Designing a minibinder for dihydroorotate dehydrogenase B

A site that combines a β-strand with neighbouring helices poses two chemical problems at once: polar backbone groups need hydrogen-bond partners, while nonpolar side chains need cover from water. Here an 86-residue minibinder meets such a site on the catalytic subunit of bacterial dihydroorotate dehydrogenase B (NAD(+)). All structures and binding outcomes are computed, not measured.

Target sequence: MGMAIDIRTWRPVLGNVVGGLSGPAIKPVALRMVWQVASAVKVPVVGMGGIMSAEDAIEFLLAGASAVSVGTANFVNPLAVVEIAEGIERYLGERGIENIADIVGMLKTE

Starting binder: PGLFIILPFKKDGKNYEELYYLKKGKLTKIEPSVIKPNSKIDLKFEKDGKIKIYIDTDNNGKSKLYDASGKQLDKKEYTNYDIAHS

Predicted structure:
């Protein structure tokens, strides 16, 4: 059972996500796992699995990840880390968010 | 606090990792960049809001300690026991 998060509303996207466990398709499963683990532990959680964009990384942050791992995107695009970092900063700026840590775990489930 | 970004990659059949720190639009590469695959990274948040980064770059159960700017804080090697009780 997978998960997707709407980064505009900080709420889950309704519906099930079904797919293979490869490349970008693994993200919904990994995202769900991060959310479950981050909800159960007090230590930092690393979000990884299918992060291809800044938007993907932001979903993991909202789910409770304190760090992200960008493996798949780097294989396809050697500039992925720079592009993801720039996209995150753009997102934060557009929303008036000064500290990236302020969105960690802010997924709204009610 | 900022965001740590781990960049795994393969070179000549071996897995490597690099560590980056993103804060206030600045992306900084944390030294040492990981040479060996399966390096273990442990993050500890201190009461004063500072962060300690323990990296086992040799995958031998011994970690070195870094701050958020990527500077190595001392030359000590930390075991998993040391990290858990630090």
């Amino acid at each position: 059972m997978g998960m997707a998060i709407d980064i505009r509303t900080w709420r889950p996207v309704l519906g099930n996500v079904v797919g293979g466990l490869s490349g970008p398709a693994i993200k919904p499963v990994a995202l769900r796992m991060v959310w479950q683990v981050a909800s159960a532990v007090k230590v930092p959680v690393v979000g990884m699995g299918g992060i291809m964009s800044a938007e993907d990384a932001i979903e993991f942050l909202l789910a409770g990840a304190s760090a992200v791992s960008v493996g798949t995107a780097n294989f396809v695009n050697p500039l992925a880390v720079v592009e993801i970092a720039e996209g995150i900063e753009r997102y934060l700026g557009e929303r008036g968010i000064e500290n990236i840590a302020d969105i960690v775990g802010m997924l709204k489930t009610e | 606090p900022g965001l740590f970004i781990i960049l795994p990659f393969k070179k000549d059949g071996k897995n490597y990792e690099e560590l980056y720190y993103l804060k206030k639009g600045k992306l900084t590469k944390i030294e040492p960049s990981v040479i060996k695959p399966n390096s273990k990274i442990d993050l500890k948040f201190e009461k004063d809001g500072k962060i300690k980064i323990y990296i086992d770059t040799d995958n031998n159960g011994k970690s070195k300690l870094y701050d958020a700017s990527g500077k190595q804080l001392d030359k000590k090697e930390y075991t998993n026991y040391d990290i858990a009780h630090s």

In the starting model, the binder's first strand pairs with a target strand, with backbone hydrogen bonds from binder F4 and I6 to target V68 and V70. The binder's second and third strands lie against a target helix. Each round makes substitutions in the parent sequence, meaning the best design so far.

Round 1. Problem: Would you expect P8E and L27F to help this binder engage the target? Solution: No, predicted engagement is about the same, and the parent sequence stays. Unlike proline, binder E8 has a backbone NH. It pairs with the backbone of target V70 and hydrogen-bonds to target S69, while binder F27 covers the same helix residues as leucine. Binder I5 and I6 lose some packing, which may offset the new bonds.

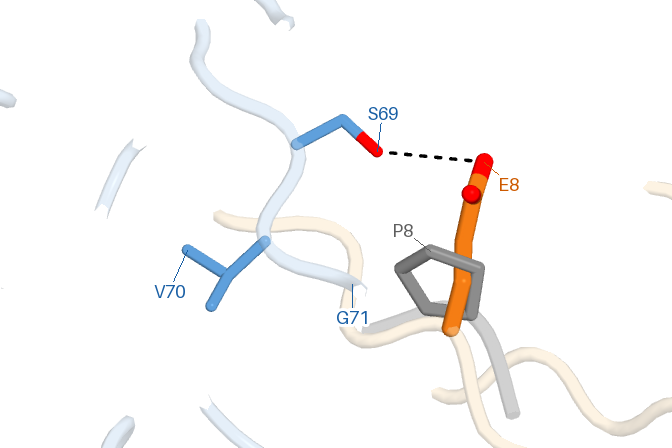
P8E beside target S69, V70 and G71, with the old side chain gray, the new one orange and target residues blue. Only one of the repeated predictions is pictured each time, with dashes for its possible hydrogen bonds; only those that persist from model to model count as bonds in the text.

Round 2. Problem: Is the F4A, L22I variant expected to keep, gain or lose binding? Solution: It is likely to lose binding. In the parent sequence, F4 pairs with target V68, and L22, on the second strand, rests against target A85, I88 and E89. The variant cannot be placed reliably. Alanine's weaker preference for strands or isoleucine's different branching could be responsible.

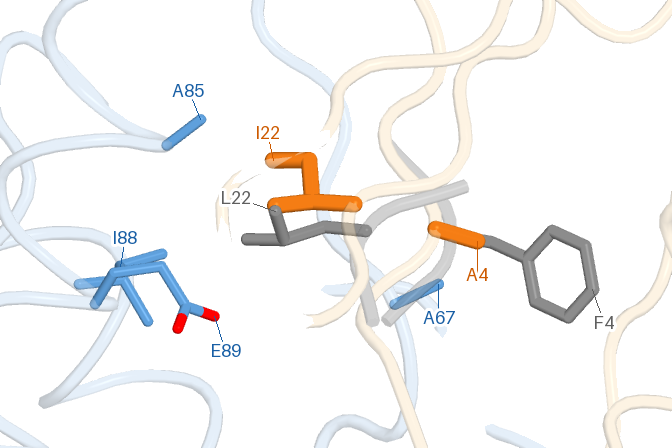
L22I and F4A with target A67, A85, I88 and E89.

Round 3. Problem: Does the L7K, P8V variant represent an improvement in binding? Solution: Yes, a predicted improvement, and both substitutions enter the parent sequence. Binder K7 gives up leucine's contact with target V70 but still lies along target N74 and V81. Where proline only packed, binder V8 uses its backbone to hydrogen-bond to target V70 and N74. Extended strand pairing plausibly helps, although the V70 bond also appears in round 1 without a gain, and neither substitution is tested alone.

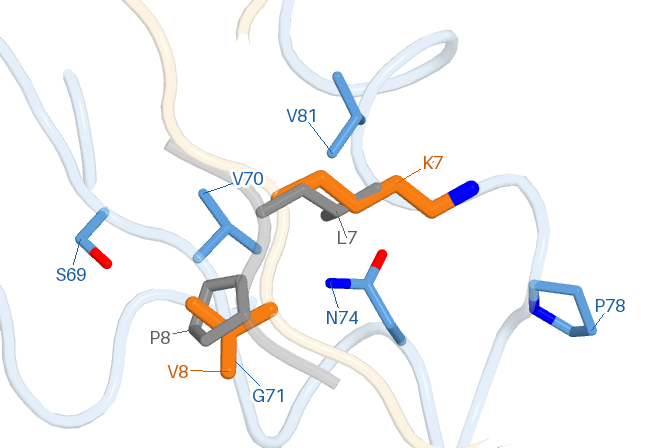
L7K and P8V with target V70, G71, N74 and V81.

Round 4. Problem: Do L3F, K24E and L43Q leave binding intact? Solution: No, they severely impair predicted binding, and no dependable pose emerges. In the parent sequence, L3 nestles among target L61, A67 and I100, while K24 only grazes target E89 and L43 target A67. A bulkier ring, an acid near an acid and a polar replacement for leucine are all possible liabilities that this round cannot separate.

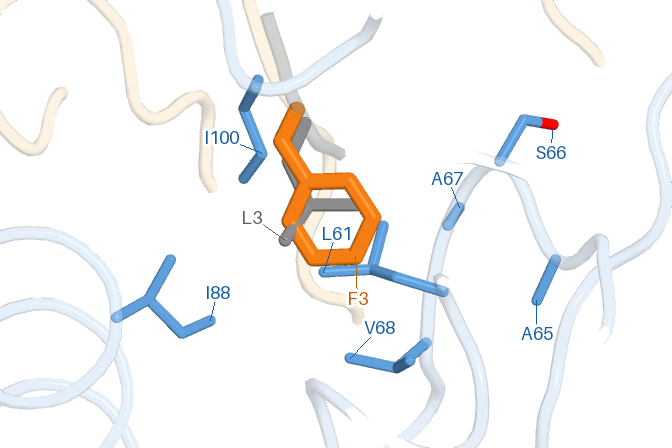
L3F among target L61, A67, V68, I88 and I100.

Round 5. Problem: Is the binder worse than the parent sequence after I5M and G25N? Solution: No, it is predicted to bind about the same, and neither substitution is kept. Binder M5 retains target V68 and V81 and also reaches target I84. In a binder loop, N25 keeps the backbone bond to target E89 and adds packing there, while binder Y20 loses target V81. A longer reach need not bring a net benefit.

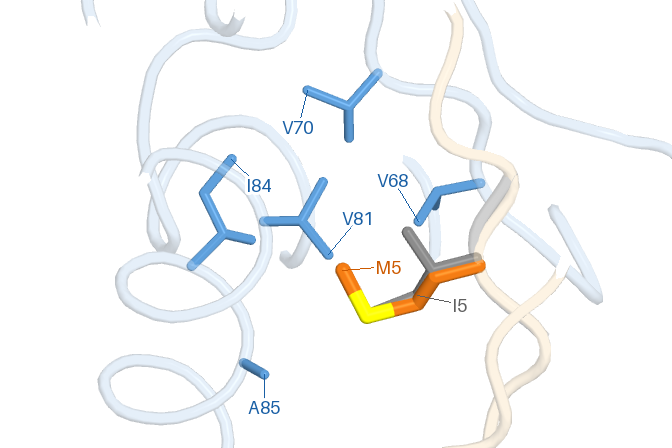
I5M with target V68, V81 and I84.

Round 6. Problem: Would you expect L3H and I5T to help engagement? Solution: No, they are expected to hinder it greatly. Both original side chains project from the binder's first strand onto nonpolar target residues, L3 toward L61, A67 and I100, and I5 toward V68 and V81. The variant's position is uncertain, but the cost of burying polar groups there is a reasonable explanation.

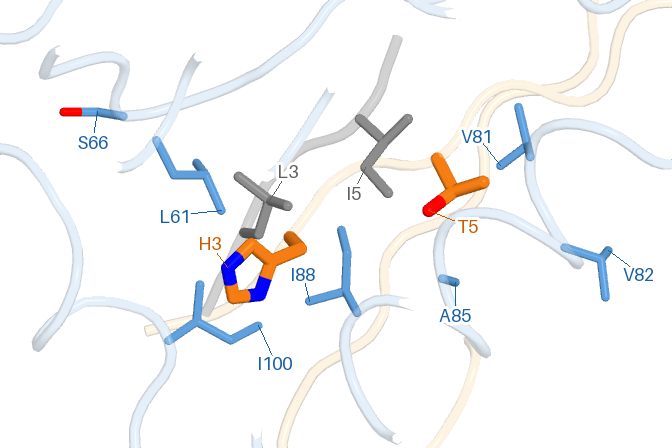
L3H and I5T laid onto the earlier design's pose, near target L61, V81 and I100.

Round 7. Problem: Should the I6V, L22R, F45L variant keep, gain or lose binding? Solution: It is predicted to lose binding. Binder V6 preserves the strand pairing, and binder L45 holds target P44 but releases target S66. Binder R22 forms a salt bridge with target E89 while giving up target I88 and I100. An ion pair may be poor compensation for that nonpolar contact, though the other substitutions could contribute.

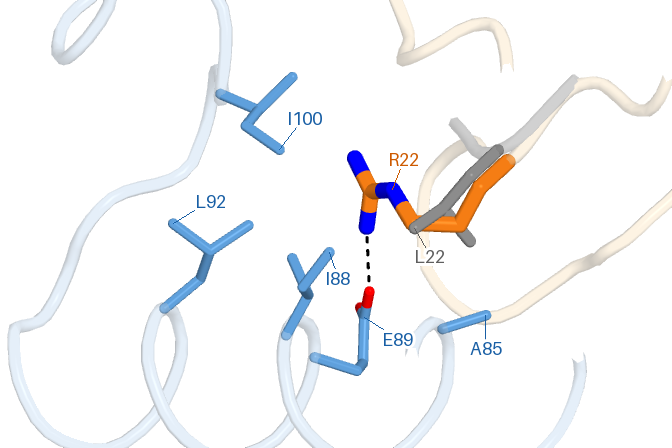
L22R with target A85, I88, E89 and I100.

Round 8. Problem: Do K7S, Y16R and F45V amount to an improvement? Solution: No, modelled binding is neither better nor worse, so the parent sequence stands. Binder S7 trades packing against target N74 and V81 for a hydrogen bond to that same asparagine. Binder V45 keeps phenylalanine's partners, and position 16 makes no lasting target contact with either side chain. Lysine appears dispensable at binder position 7.

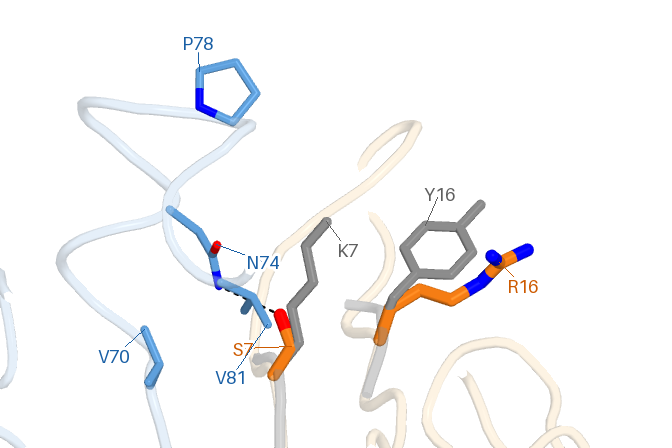
K7S and Y16R, shown with target V70, N74, P78 and V81.

Round 9. Problem: Does binding remain intact after L3A and F4N? Solution: No, computed binding falls sharply. Binder N4 still pairs with the backbone of target V68, but A3 reaches only target I100, losing target L61 and A67. An underfilled nonpolar pocket is the likeliest reading, although asparagine may also make a less stable strand.

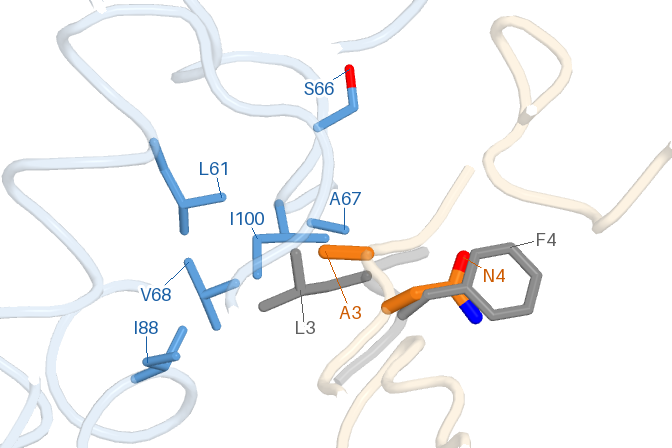
L3A and F4N with target L61, A67, V68 and I100.

Round 10. Problem: Do L3F, K7S and V8K make a worse binder than the parent sequence? Solution: No, predicted binding is about equal, and the variant is set aside. Binder F3 keeps leucine's partners and adds target S66 and V68. Binder S7 again bonds to target N74, and K8 makes the same backbone bonds as valine. Since the ring can fit, the loss in round 4 more plausibly involves K24E, L43Q or the combination.

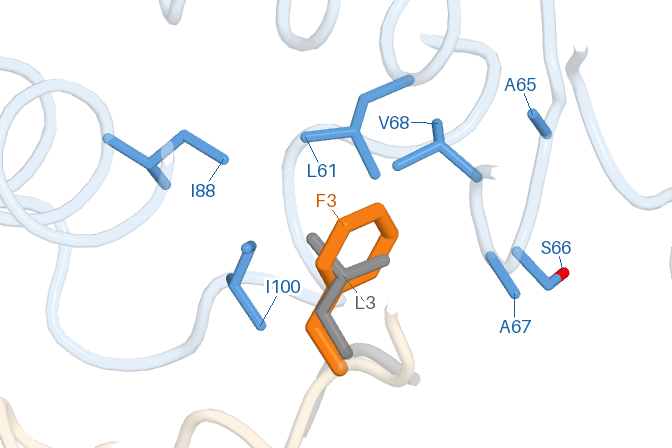
L3F with target L61, S66, A67, V68 and I100.

Round 11. Problem: Should I5T, V8F and L22S help the binder engage the target? Solution: No, predicted engagement is far poorer, with no trustworthy bound arrangement. Threonine and serine put hydroxyl groups where binder I5 and L22 cover nonpolar target residues such as V68, V81 and I88. That probably costs hydrophobic burial, though an effect of the ring at binder position 8 cannot be excluded.

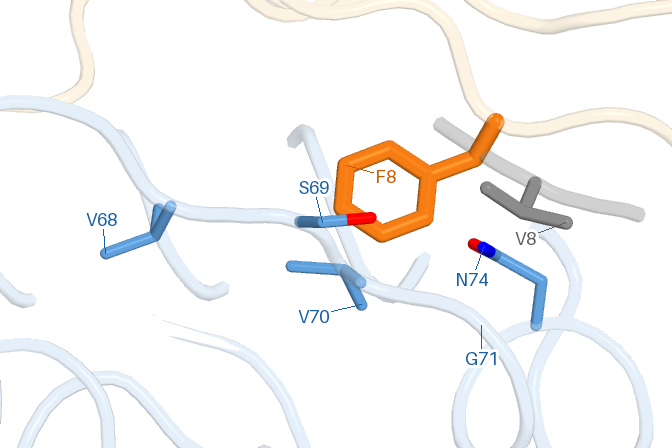
V8F laid onto the earlier design's pose, beside target S69, V70 and N74.

Round 12. Problem: Is binding likely to be kept, gained or lost with P1D, F45Y and K62L? Solution: It is expected to be kept, with no change to the parent sequence. The binder's first residue exchanges contact with target A101 for a backbone hydrogen bond to target N99. Binder Y45 retains target P44 but not S66, and binder position 62 has no steady partner before or after. These positions seem tolerant.

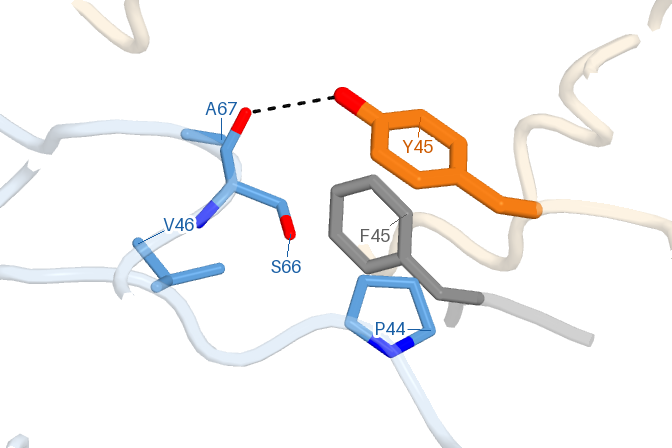
F45Y with target P44, V46, S66 and A67.

Round 13. Problem: Is the L3K, L22Q variant an improvement? Solution: No, it is a large predicted regression, and its placement is unresolved. The two binder leucines flank target I100, with L3 also meeting target L61 and L22 target I88. A charge and an amide would have to shed water to enter this nonpolar patch, which probably disfavors the complex.

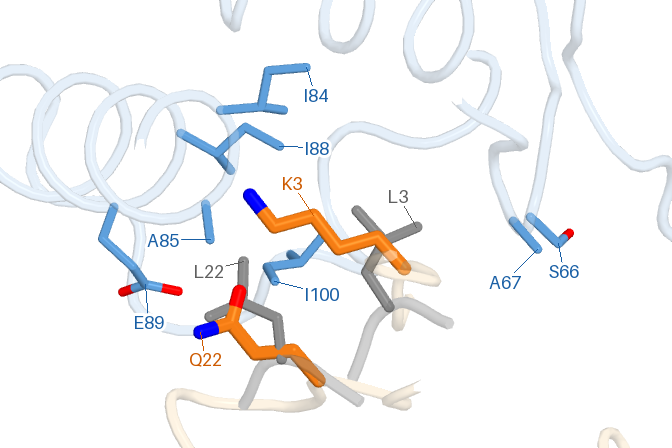
L3K and L22Q laid onto the earlier design's pose, near target A67, I88 and I100.

Round 14. Problem: Do F4Y, L22M and G25A leave binding intact? Solution: Yes, it is essentially untouched in the prediction, and none is carried forward. Binder Y4 maintains the backbone bond to target V68, while A25 loses its bond to target E89. Binder M22 lets go of target I100 but still covers target A85, I88 and E89, suggesting that a flexible nonpolar chain can stand in for leucine.

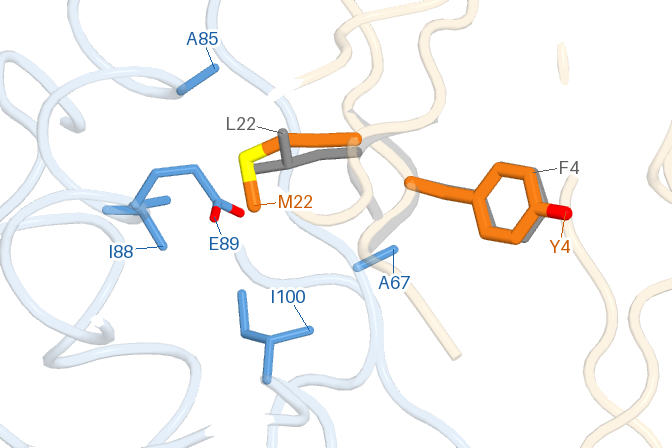
L22M and F4Y with target A67, A85, I88 and E89.

Round 15. Problem: Is the binder worse after L3M and I6A? Solution: Yes, it is predicted to bind worse. The contacts do not explain this: binder M3 keeps leucine's partners and adds target V68 and I88, while A6 retains the backbone bonds and the contact with target S69. Alanine may support the strand less well than β-branched isoleucine, or methionine may cost more to immobilize.

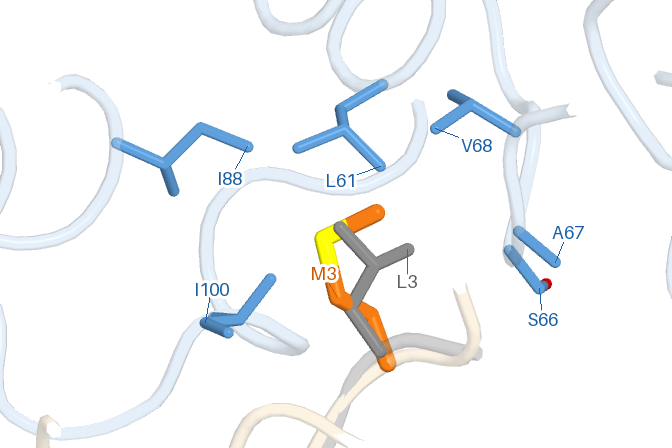
L3M among target L61, A67, V68, I88 and I100.

Round 16. Problem: Would you expect L22M, F45L and E46D to aid engagement? Solution: No, modelled engagement seems unaffected, and the parent sequence remains. Binder M22 still covers target A85 and I88, L45 keeps target P44, and binder position 46 has no persistent contact either way. The tolerance of F45L here points toward L22R or I6V as the source of the loss in round 7.

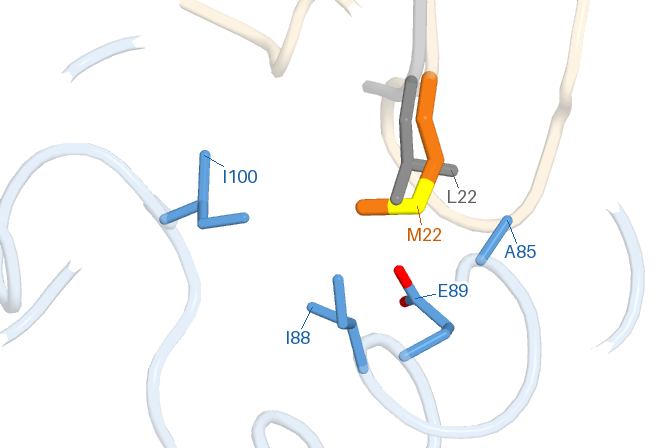
L22M with target A85, I88, E89 and I100.

Round 17. Problem: Is the L3G, V8I, L22F variant expected to keep, gain or lose binding? Solution: It is expected to lose a great deal, and the model settles on no reliable pose. Glycine removes the binder side chain that meets target L61, A67 and I100, and phenylalanine may crowd the target helix near A85 and I88. V8I is chemically the mildest substitution, but the individual effects are unknown.

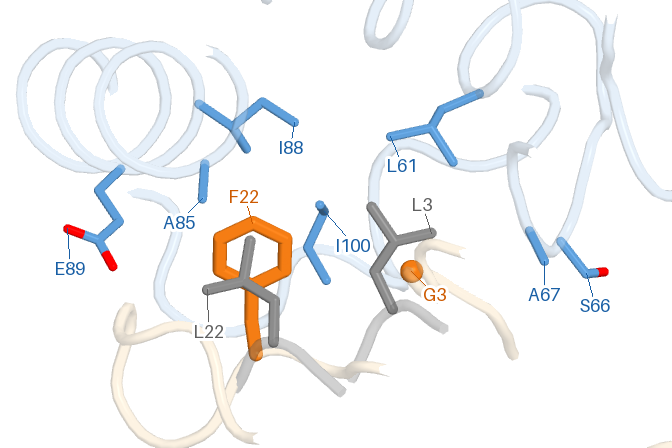
L22F and L3G with target L61, A67, A85, I88 and I100.

Round 18. Problem: Does the Y21Q, K44P, N59G variant represent an improvement? Solution: Yes, a large predicted improvement, and it becomes the parent sequence. None of the replaced residues touches the target steadily, and of the new ones only binder P44, on the fourth strand, brushes target V46 and A67. Elsewhere, binder F4 gains target A67 and binder L43 gains target P44, while G25 loses its bond to target E89 and F45 leaves target S66. Proline may reshape or stiffen the fourth strand, but these modest shifts do not explain so large a gain, and no substitution can be credited alone.

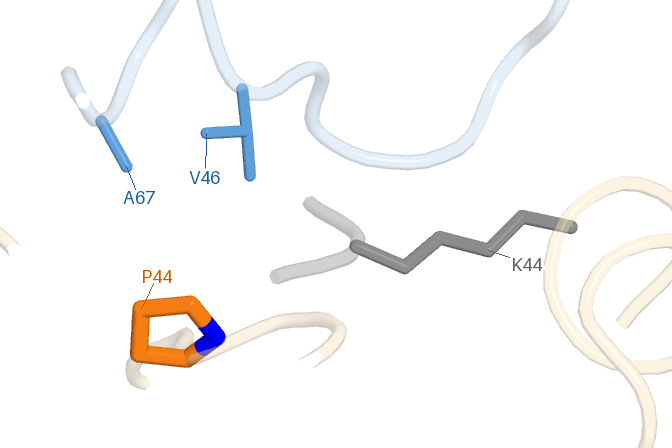
K44P near target V46 and A67, with the old binder laid onto the new pose.

The best design comes from round 18. It carries L7K, P8V, Y21Q, K44P and N59G and is predicted to bind far better than the start, with a confidently modelled interface.

Final binder: PGLFIIKVFKKDGKNYEELYQLKKGKLTKIEPSVIKPNSKIDLPFEKDGKIKIYIDTDGNGKSKLYDASGKQLDKKEYTNYDIAHS

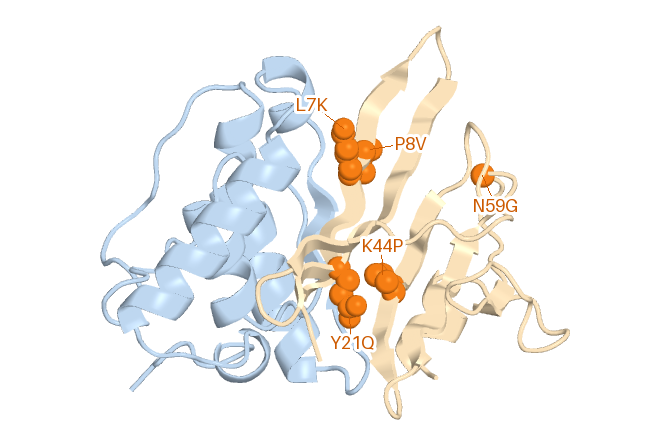
The whole final complex, with the target pale blue, the binder pale orange and side chains that differ from the start as orange spheres.

The predictions favor a binder strand whose backbone pairs with target V68 and V70 through positions 4, 6 and 8. Binder position 4 accepts phenylalanine or tyrosine, and position 6 is safest as isoleucine, since both rounds that shrink it fare worse. Position 8 accepts valine or lysine, each offering the backbone NH that proline lacks, and position 7 can meet target N74 with lysine or serine.

Beside that strand, the predictions favor substantial nonpolar side chains on the binder: leucine or phenylalanine at 3 for target L61, A67 and I100, isoleucine or methionine at 5 for target V68 and V81, and leucine or methionine at 22 for target A85 and I88. Binder Y20, L27 and L43 extend this cover, while positions 1, 25 and 45 are permissive. Binder Q21, P44 and G59 are favored as a set. The substitutions to avoid are tiny, polar or charged residues at 3 and 22 and threonine at 5: although never tested alone, they accompany weaker predicted binding every time they appear.